# A two-helix minibinder against a Bacillaceae nucleotidyltransferase domain

The binder covers a largely helical surface of its target, a nonpolar strip bordered by charged side chains. The target is a polymerase beta nucleotidyltransferase domain-containing protein from Bacillaceae, possibly just one domain of it. Every structure and outcome here comes from computed predictions of the interface, not from measurement.

Target sequence: MAHHRHPFFFFHLFAKNNKILLLRFCYNEEKRKGASRLPNEMETIIIQTLRPALHPFVIYLFGSAARGAMRPDSDVDIAFVSDGEPHDPYELFRLAGHLADKLGRDVDLVDLRQASTVFQAQVVSTGKAIDCRDERKRAEFEMKTLKMYVKLNEERAPVLKQITESGSIYEK

Starting binder: MAERYLELFEEFLQALEEDIEAFIEEYESRGLSEEDFEAFMEFMGRVFERFEELFLFLIEEEAQ

Folding the sequences together gives this model.
Amino acid sequence: MAHHRHPFFFFHLFAKNNKILLLRFCYNEEKRKGASRLPNEMETIIIQTLRPALHPFVIYLFGSAARGAMRPDSDVDIAFVSDGEPHDPYELFRLAGHLADKLGRDVDLVDLRQASTVFQAQVVSTGKAIDCRDERKRAEFEMKTLKMYVKLNEERAPVLKQITESGSIYEK
Amino acid sequence: MAERYLELFEEFLQALEEDIEAFIEEYESRGLSEEDFEAFMEFMGRVFERFEELFLFLIEEEAQ
């Protein structure tokens, strides 16, 4: 039983109401993230292909690629966020095909702004950002996403099933 | 700008607390498995941790 995690989460959530300033001090002093890694060959190809075509401010891997658990037949699951008007679905389909040719794997390419809030929250929380051109835009997008996710009061009950099962929100 | 982020964080915390309370009530009434409960709490923990990181980043950047 993981009771240490369970009581810690409840205590942490319920008691944190008035500790925002204290968290700021603690996180600022020790918060330095580990050094960012250079992208691998697959990630480099993705970045070099998507930047000029879609002008994203952030690119994520999700699924098995994000966990480093890819098999030879695994798809490459990619999400991106850009500004401006939504991209033409045909353009995205063509780019996914182009990447699939370069990578030798099937590619799923998702415009994250057009995805469901549940899917967005999952990518933001569990995915791997392989490229970020604008950290402020990324942070504001992610905060908005997570706020919207927690405000889905009446539909929270099915969240667990959508996370653990490949359902309509992932559309492979 | 910092006041906006604080309001956003407070709204997020209130909503997250309501989510967890509602889920606990459903868990107890519907008899969800312990595994389902633990998976939900783990995911909500990740959501909270990421939001907190983002909030601190934006507050720190605003101060510069």

Each mutant is built on, and compared with, the parent sequence, meaning the best binder so far. Residues belong to the binder unless identified as the target's.

## The rim and the ends of helix 2

Asp36→Trp versus the parent sequence in predicted binding: a large advantage to the parent. Asp36, early in helix 2, has no consistent target partner, yet the mutant cannot be placed reliably on the target. The contacts do not explain the loss.

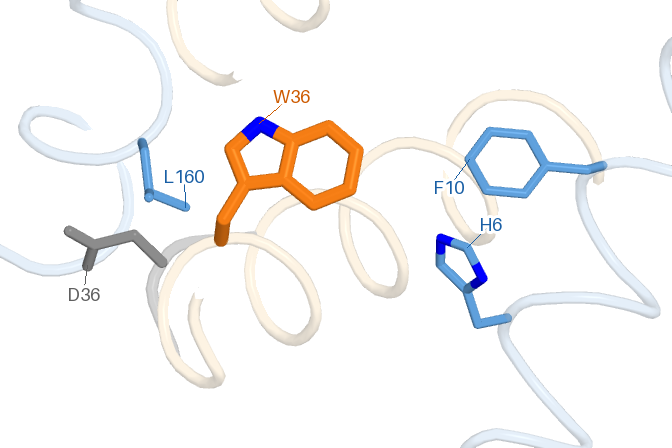
Asp36→Trp overlaid on the parent's pose, with the old side chain gray, the new one orange, and target His6, Phe10 and Leu160 blue. These views use one predicted model apiece and draw its polar contacts as dashes; a bond that most other predictions lack is treated as absent in the text.

The predicted binding outcome for Glu17→Ile is a wash. The pose shifts, but neither side chain at this helix 1 position keeps in touch with the target. Glu17 stays.

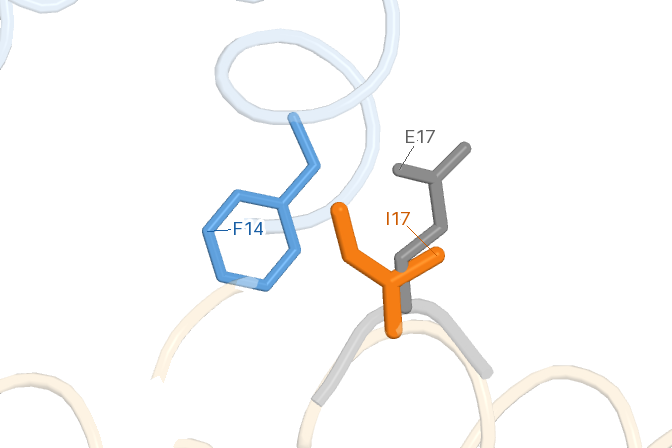
Glu17→Ile with target Phe14.

Our model estimates that Glu34→Arg, Glu53→Ala and Leu58→Asn together sharply diminish binding. In the parent, Glu34 rests against target Met1, Glu53 has no regular partner, and Leu58 covers target Ala139 and Met143. The mutant has no dependable pose. Lost nonpolar packing at position 58 is a plausible cause, though this mutant cannot separate the replacements.

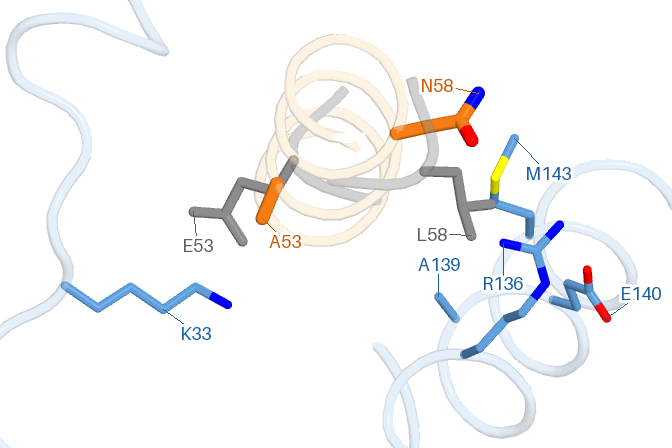
Leu58→Asn and Glu53→Ala overlaid on the parent's pose, with target Lys33, Ala139 and Met143.

Glu62→Asp — predicted call: no difference. Glu62 has no stable contact, whereas the shorter aspartate forms a salt bridge with target Arg136 in a shifted pose, and Leu58 also reaches that arginine. A charge pair at the helix end may be too exposed to add much. The parent is kept.

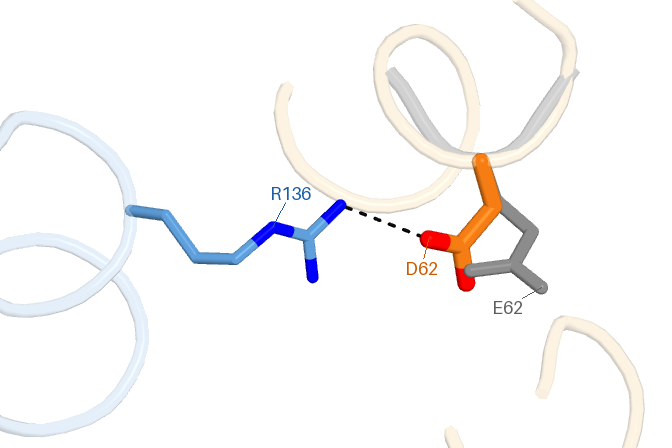
Glu62→Asp with target Arg136, the old binder overlaid on the new pose.

## The nonpolar strip and its flanking charges

Asp19→Phe, Met44→Phe and Ile59→Pro versus the parent sequence: modelled binding heavily favors the parent. There, Asp19 grazes target Val150 and Asn153, Met44 lies against target Tyr149, and Ile59 has no lasting contact. No convincing complex emerges for the mutant. Proline may disrupt helix 2, or the new rings may crowd the interface.

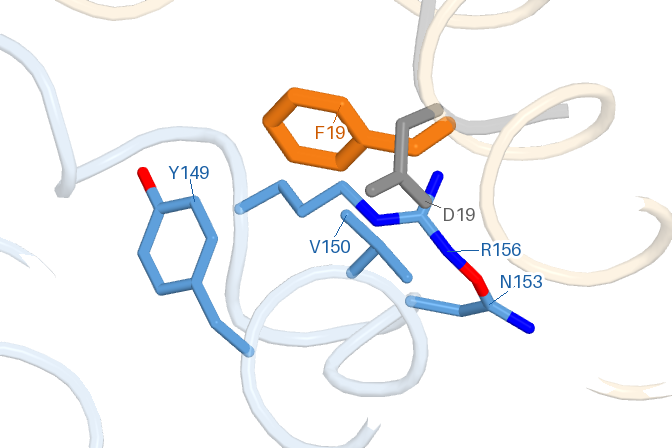
Asp19→Phe overlaid on the parent's pose, with target Tyr149, Val150, Asn153 and Arg156.

For Asp19→Tyr, Glu52→Tyr and Leu54→Tyr, the computed binding outcome is a large loss. In the parent, Glu52 meets target Leu23, and Leu54 fits against target Ala139, Glu142 and Met143. The mutant's placement is uncertain. A ring may be too bulky at position 54 or at the lightly touching position 19, but neither is tested alone.

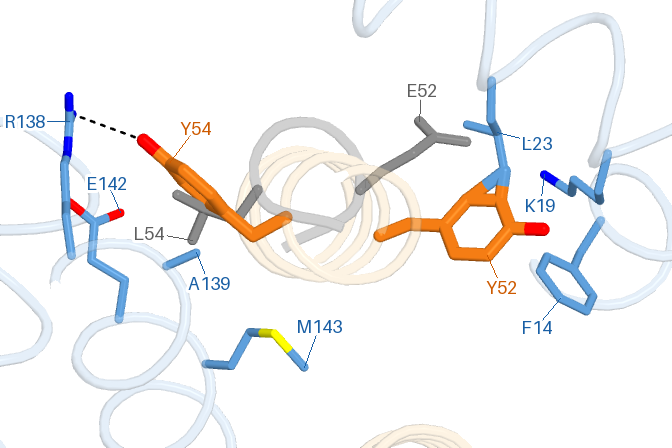
Leu54→Tyr and Glu52→Tyr with target Leu23, Ala139, Glu142 and Met143.

Our model estimates that Glu11→Lys, Glu17→Phe and Glu21→Ser greatly weaken binding. Of the original residues, only Glu11 holds a steady contact, a salt bridge to target Lys147, and the mutant finds no clear pose. Lysine would put like charges together, a reasonable but unproven explanation.

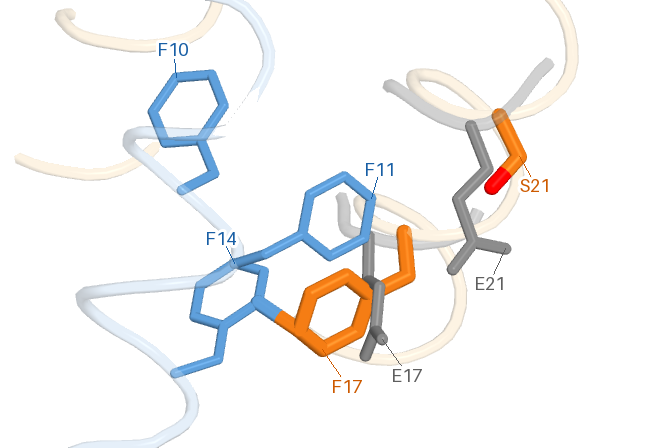
Glu17→Phe and Glu21→Ser with target Phe10, Phe11 and Phe14.

Leu58→Asn alone — predicted call: much worse. A polar amide replaces the hydrocarbon over target Ala139 and Met143, and the binder no longer settles into a reliable position. This patch appears to need nonpolar cover, and the replacement could by itself account for the earlier loss in the triple mutant that contains it.

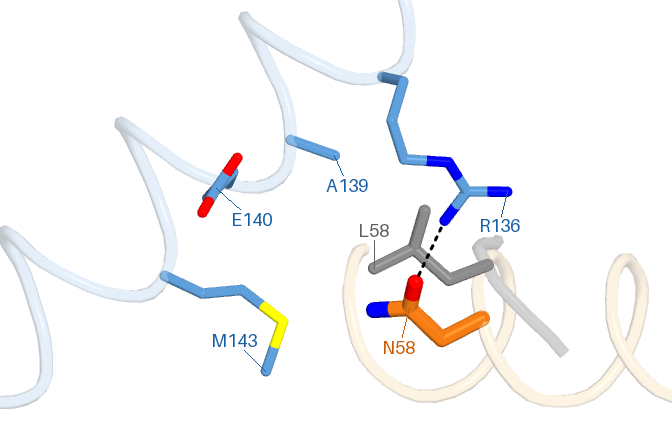
Leu58→Asn with target Arg136, Ala139, Glu140 and Met143.

Arg50→Ala versus the parent sequence in expected binding: the parent leads by far. Arg50 pairs with target Glu142 and leans on target Leu146, while the alanine mutant lacks a trustworthy pose. The salt bridge and packing probably outweigh any repulsion from nearby target Arg138.

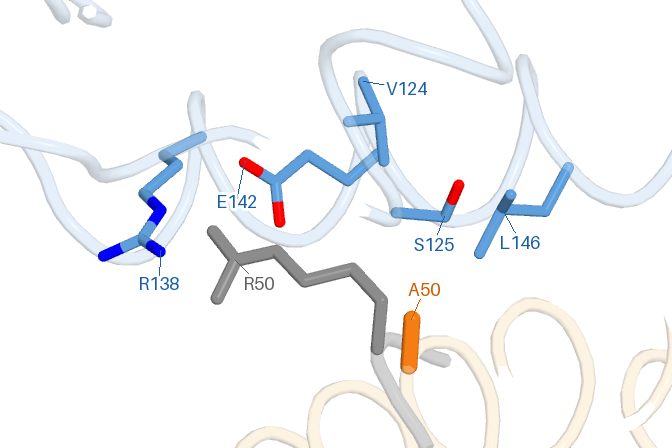
Arg50→Ala with target Arg138, Glu142 and Leu146.

The modelled binding outcome for Leu16→Glu is a steep loss. Leu16 sits against target Val150, and with glutamate the complex is poorly defined. Burying a carboxylate against valine likely costs hydration with no charge partner in return.

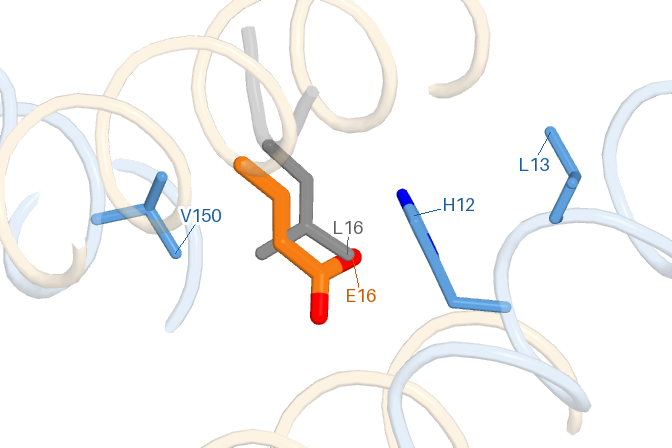
Leu16→Glu with target His12, Leu13 and Val150.

## The target's N-terminal segment and Lys147

Our model estimates that Glu17→Ile, Leu32→Val and Glu52→Tyr together boost binding. In a shifted pose, Ile17 brushes target Asn18, loop position 32 still has no steady partner, and position 52 trades target Leu23 for target Phe25. Glu49 gains a salt bridge to target Arg32, while Leu56 leaves target Tyr27. Aromatic packing by Tyr52 may help, and Ile17 alone makes no predicted difference, but no single replacement can be credited. All three enter the parent sequence.

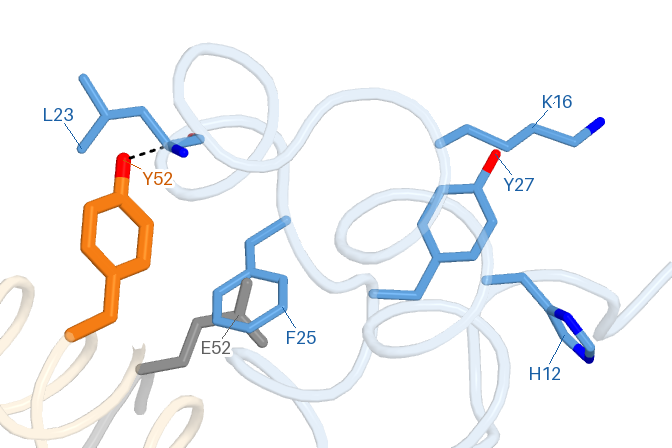
Glu52→Tyr with target Leu23, Phe25 and Tyr27.

Leu8→Glu — predicted call: better. Leu8 merely rests on target Lys147, whereas Glu8 forms a salt bridge with it. Unlike position 16, this site offers glutamate an opposite charge, which probably explains the gain. The shifted pose also separates Glu18 from the like-charged target Glu154, and gives up both Asp19's hydrogen bond to that residue's backbone and Tyr52's packing with target Phe25. Glu8 is carried forward.

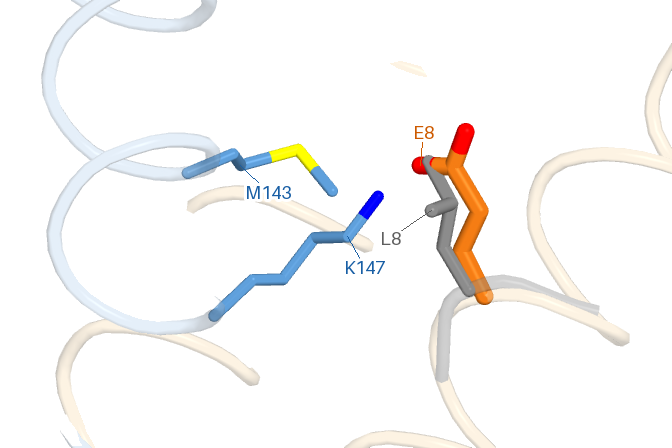
Leu8→Glu with target Met143 and Lys147, the old binder overlaid on the new pose.

## Around target Met143 and Leu146

Phe12→Lys, Phe23→Gln and Val47→Lys versus the parent sequence in computed binding: a wide advantage to the parent. Phe12 covers target Leu146 and Val150, Val47 shares that leucine, and Phe23 lies along target Arg156. The mutant yields no credible placement. Driving lysines into the nonpolar center is a likely cause, although the individual effects are unresolved.

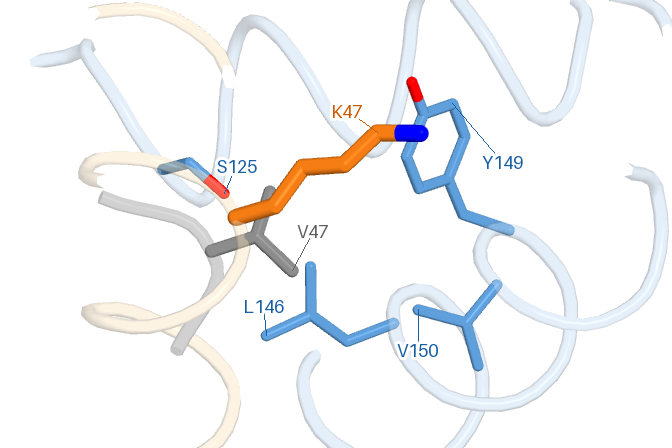
Val47→Lys overlaid on the parent's pose, with target Ser125, Leu146, Tyr149 and Val150.

The predicted binding outcome for Leu54→Ala is a gain. Alanine keeps leucine's contacts with target Ala139 and Met143 but drops the one with target Glu142. As the pose moves, Glu8 and Glu11 pack against target Lys147 and Ala15 reaches target Lys151, while Phe57 loses target Ala139 and Leu58 loses target Met143. A smaller side chain may let the helices seat better, which also fits the loss in the Tyr54 triple mutant. Ala54 joins the parent sequence.

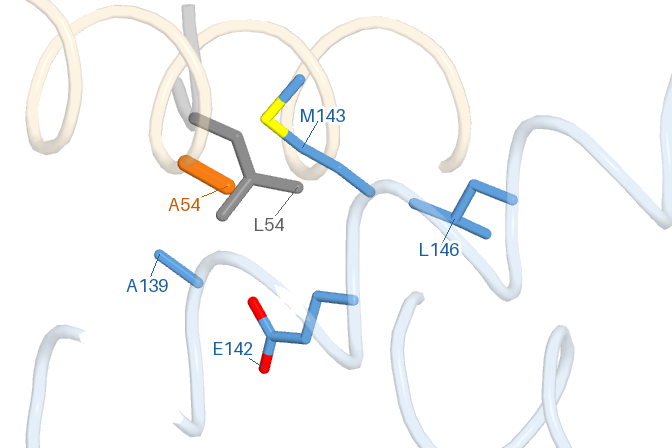
Leu54→Ala with target Ala139, Glu142, Met143 and Leu146.

## The outer edges of the helices

Our model estimates that Phe48→Tyr leaves binding essentially unchanged. Phe48 has no persistent contact in this parent, while tyrosine meets target Phe10 and Phe11 in an altered pose. The added aromatic contacts bring no evident benefit, and Phe48 stays.

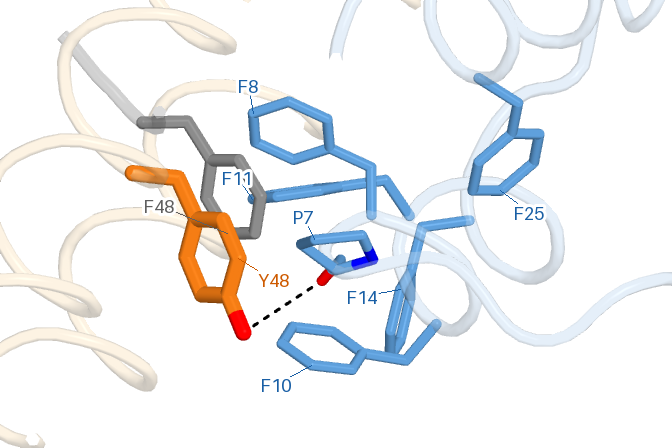
Phe48→Tyr with target Phe10, Phe11, Phe14 and Phe25.

Asp19→Asn, Phe48→Tyr and Phe57→Tyr — predicted call: no difference. Position 19 exchanges packing against target Val150 for a hydrogen bond to its backbone. Tyr48 only skims target Leu23 and Phe25, and Tyr57 keeps phenylalanine's contacts with target Glu135 and Arg136. Phe12 gains packing against target Lys147 as Glu8 and Glu11 lose theirs. These changes may cancel out, and none is kept.

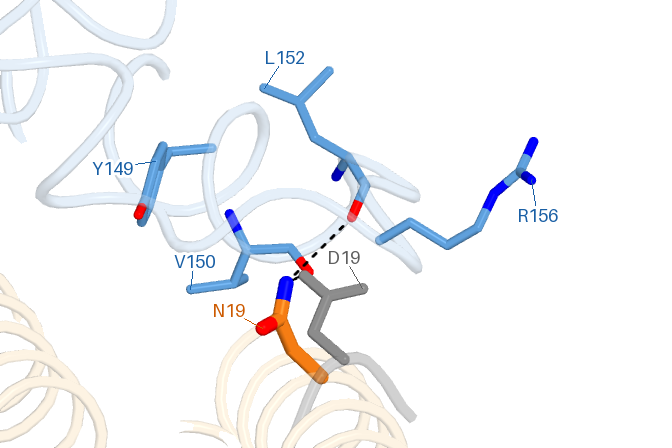
Asp19→Asn with target Tyr149, Val150, Leu152 and Arg156.

Glu49→Lys versus the parent sequence in predicted binding: a tie. Glu49 just reaches target Cys26, and lysine finds no regular partner. The pose shifts, parting Met44 from target Tyr149 and breaking Arg50's salt bridge with target Glu142. The tie suggests that Arg50 offers more than that charge pair, perhaps through its packing. Glu49 stays.

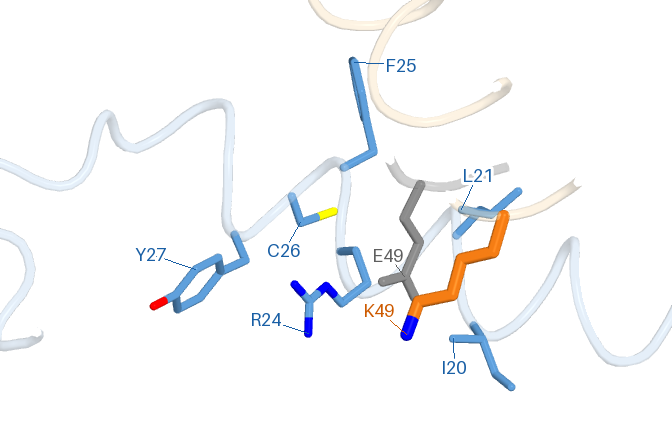
Glu49→Lys with target Arg24, Phe25, Cys26 and Tyr27.

## The whole interface

The best design carries Leu8→Glu, Glu17→Ile, Leu32→Val, Glu52→Tyr and Leu54→Ala. It is predicted to bind far better than the starting binder, and its interface is modelled with confidence.

Final binder: MAERYLEEFEEFLQALIEDIEAFIEEYESRGVSEEDFEAFMEFMGRVFERFYEAFLFLIEEEAQ

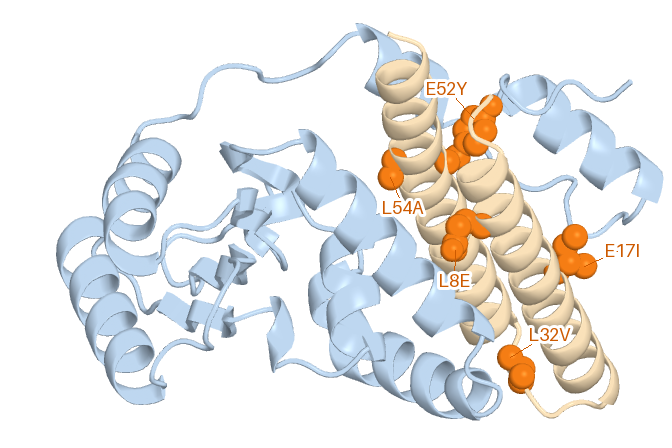
The final complex, with the target pale blue, the binder pale orange, and side chains that differ from the start as orange spheres.

The predictions favor a nonpolar center, with Phe12, Leu16, Val47 and Phe51 over the strip formed by target Met143, Leu146, Tyr149 and Val150. Phe23 and Phe40 extend this cover to target Leu160, and Phe43 reaches target Ala121 and Ile163, though none of these three is tested alone. Near target Ala139, the predictions prefer a small alanine at position 54 and a hydrophobic leucine at 58.

Along the border, they favor acidic side chains at positions 8 and 11 facing target Lys147, and a long arginine at 50 lying across target Glu142 and Leu146. Glu61 pairs with target Arg136 in both the starting and final models.

They disfavor charge at position 16, a polar amide at 58 and truncation at 50. Combined mutants also argue, less directly, against lysine at 11, 12 or 47, large rings at 19 or 54, and proline in helix 2. Extra contacts at the rim, as at positions 48 and 62, bring no predicted gain on their own.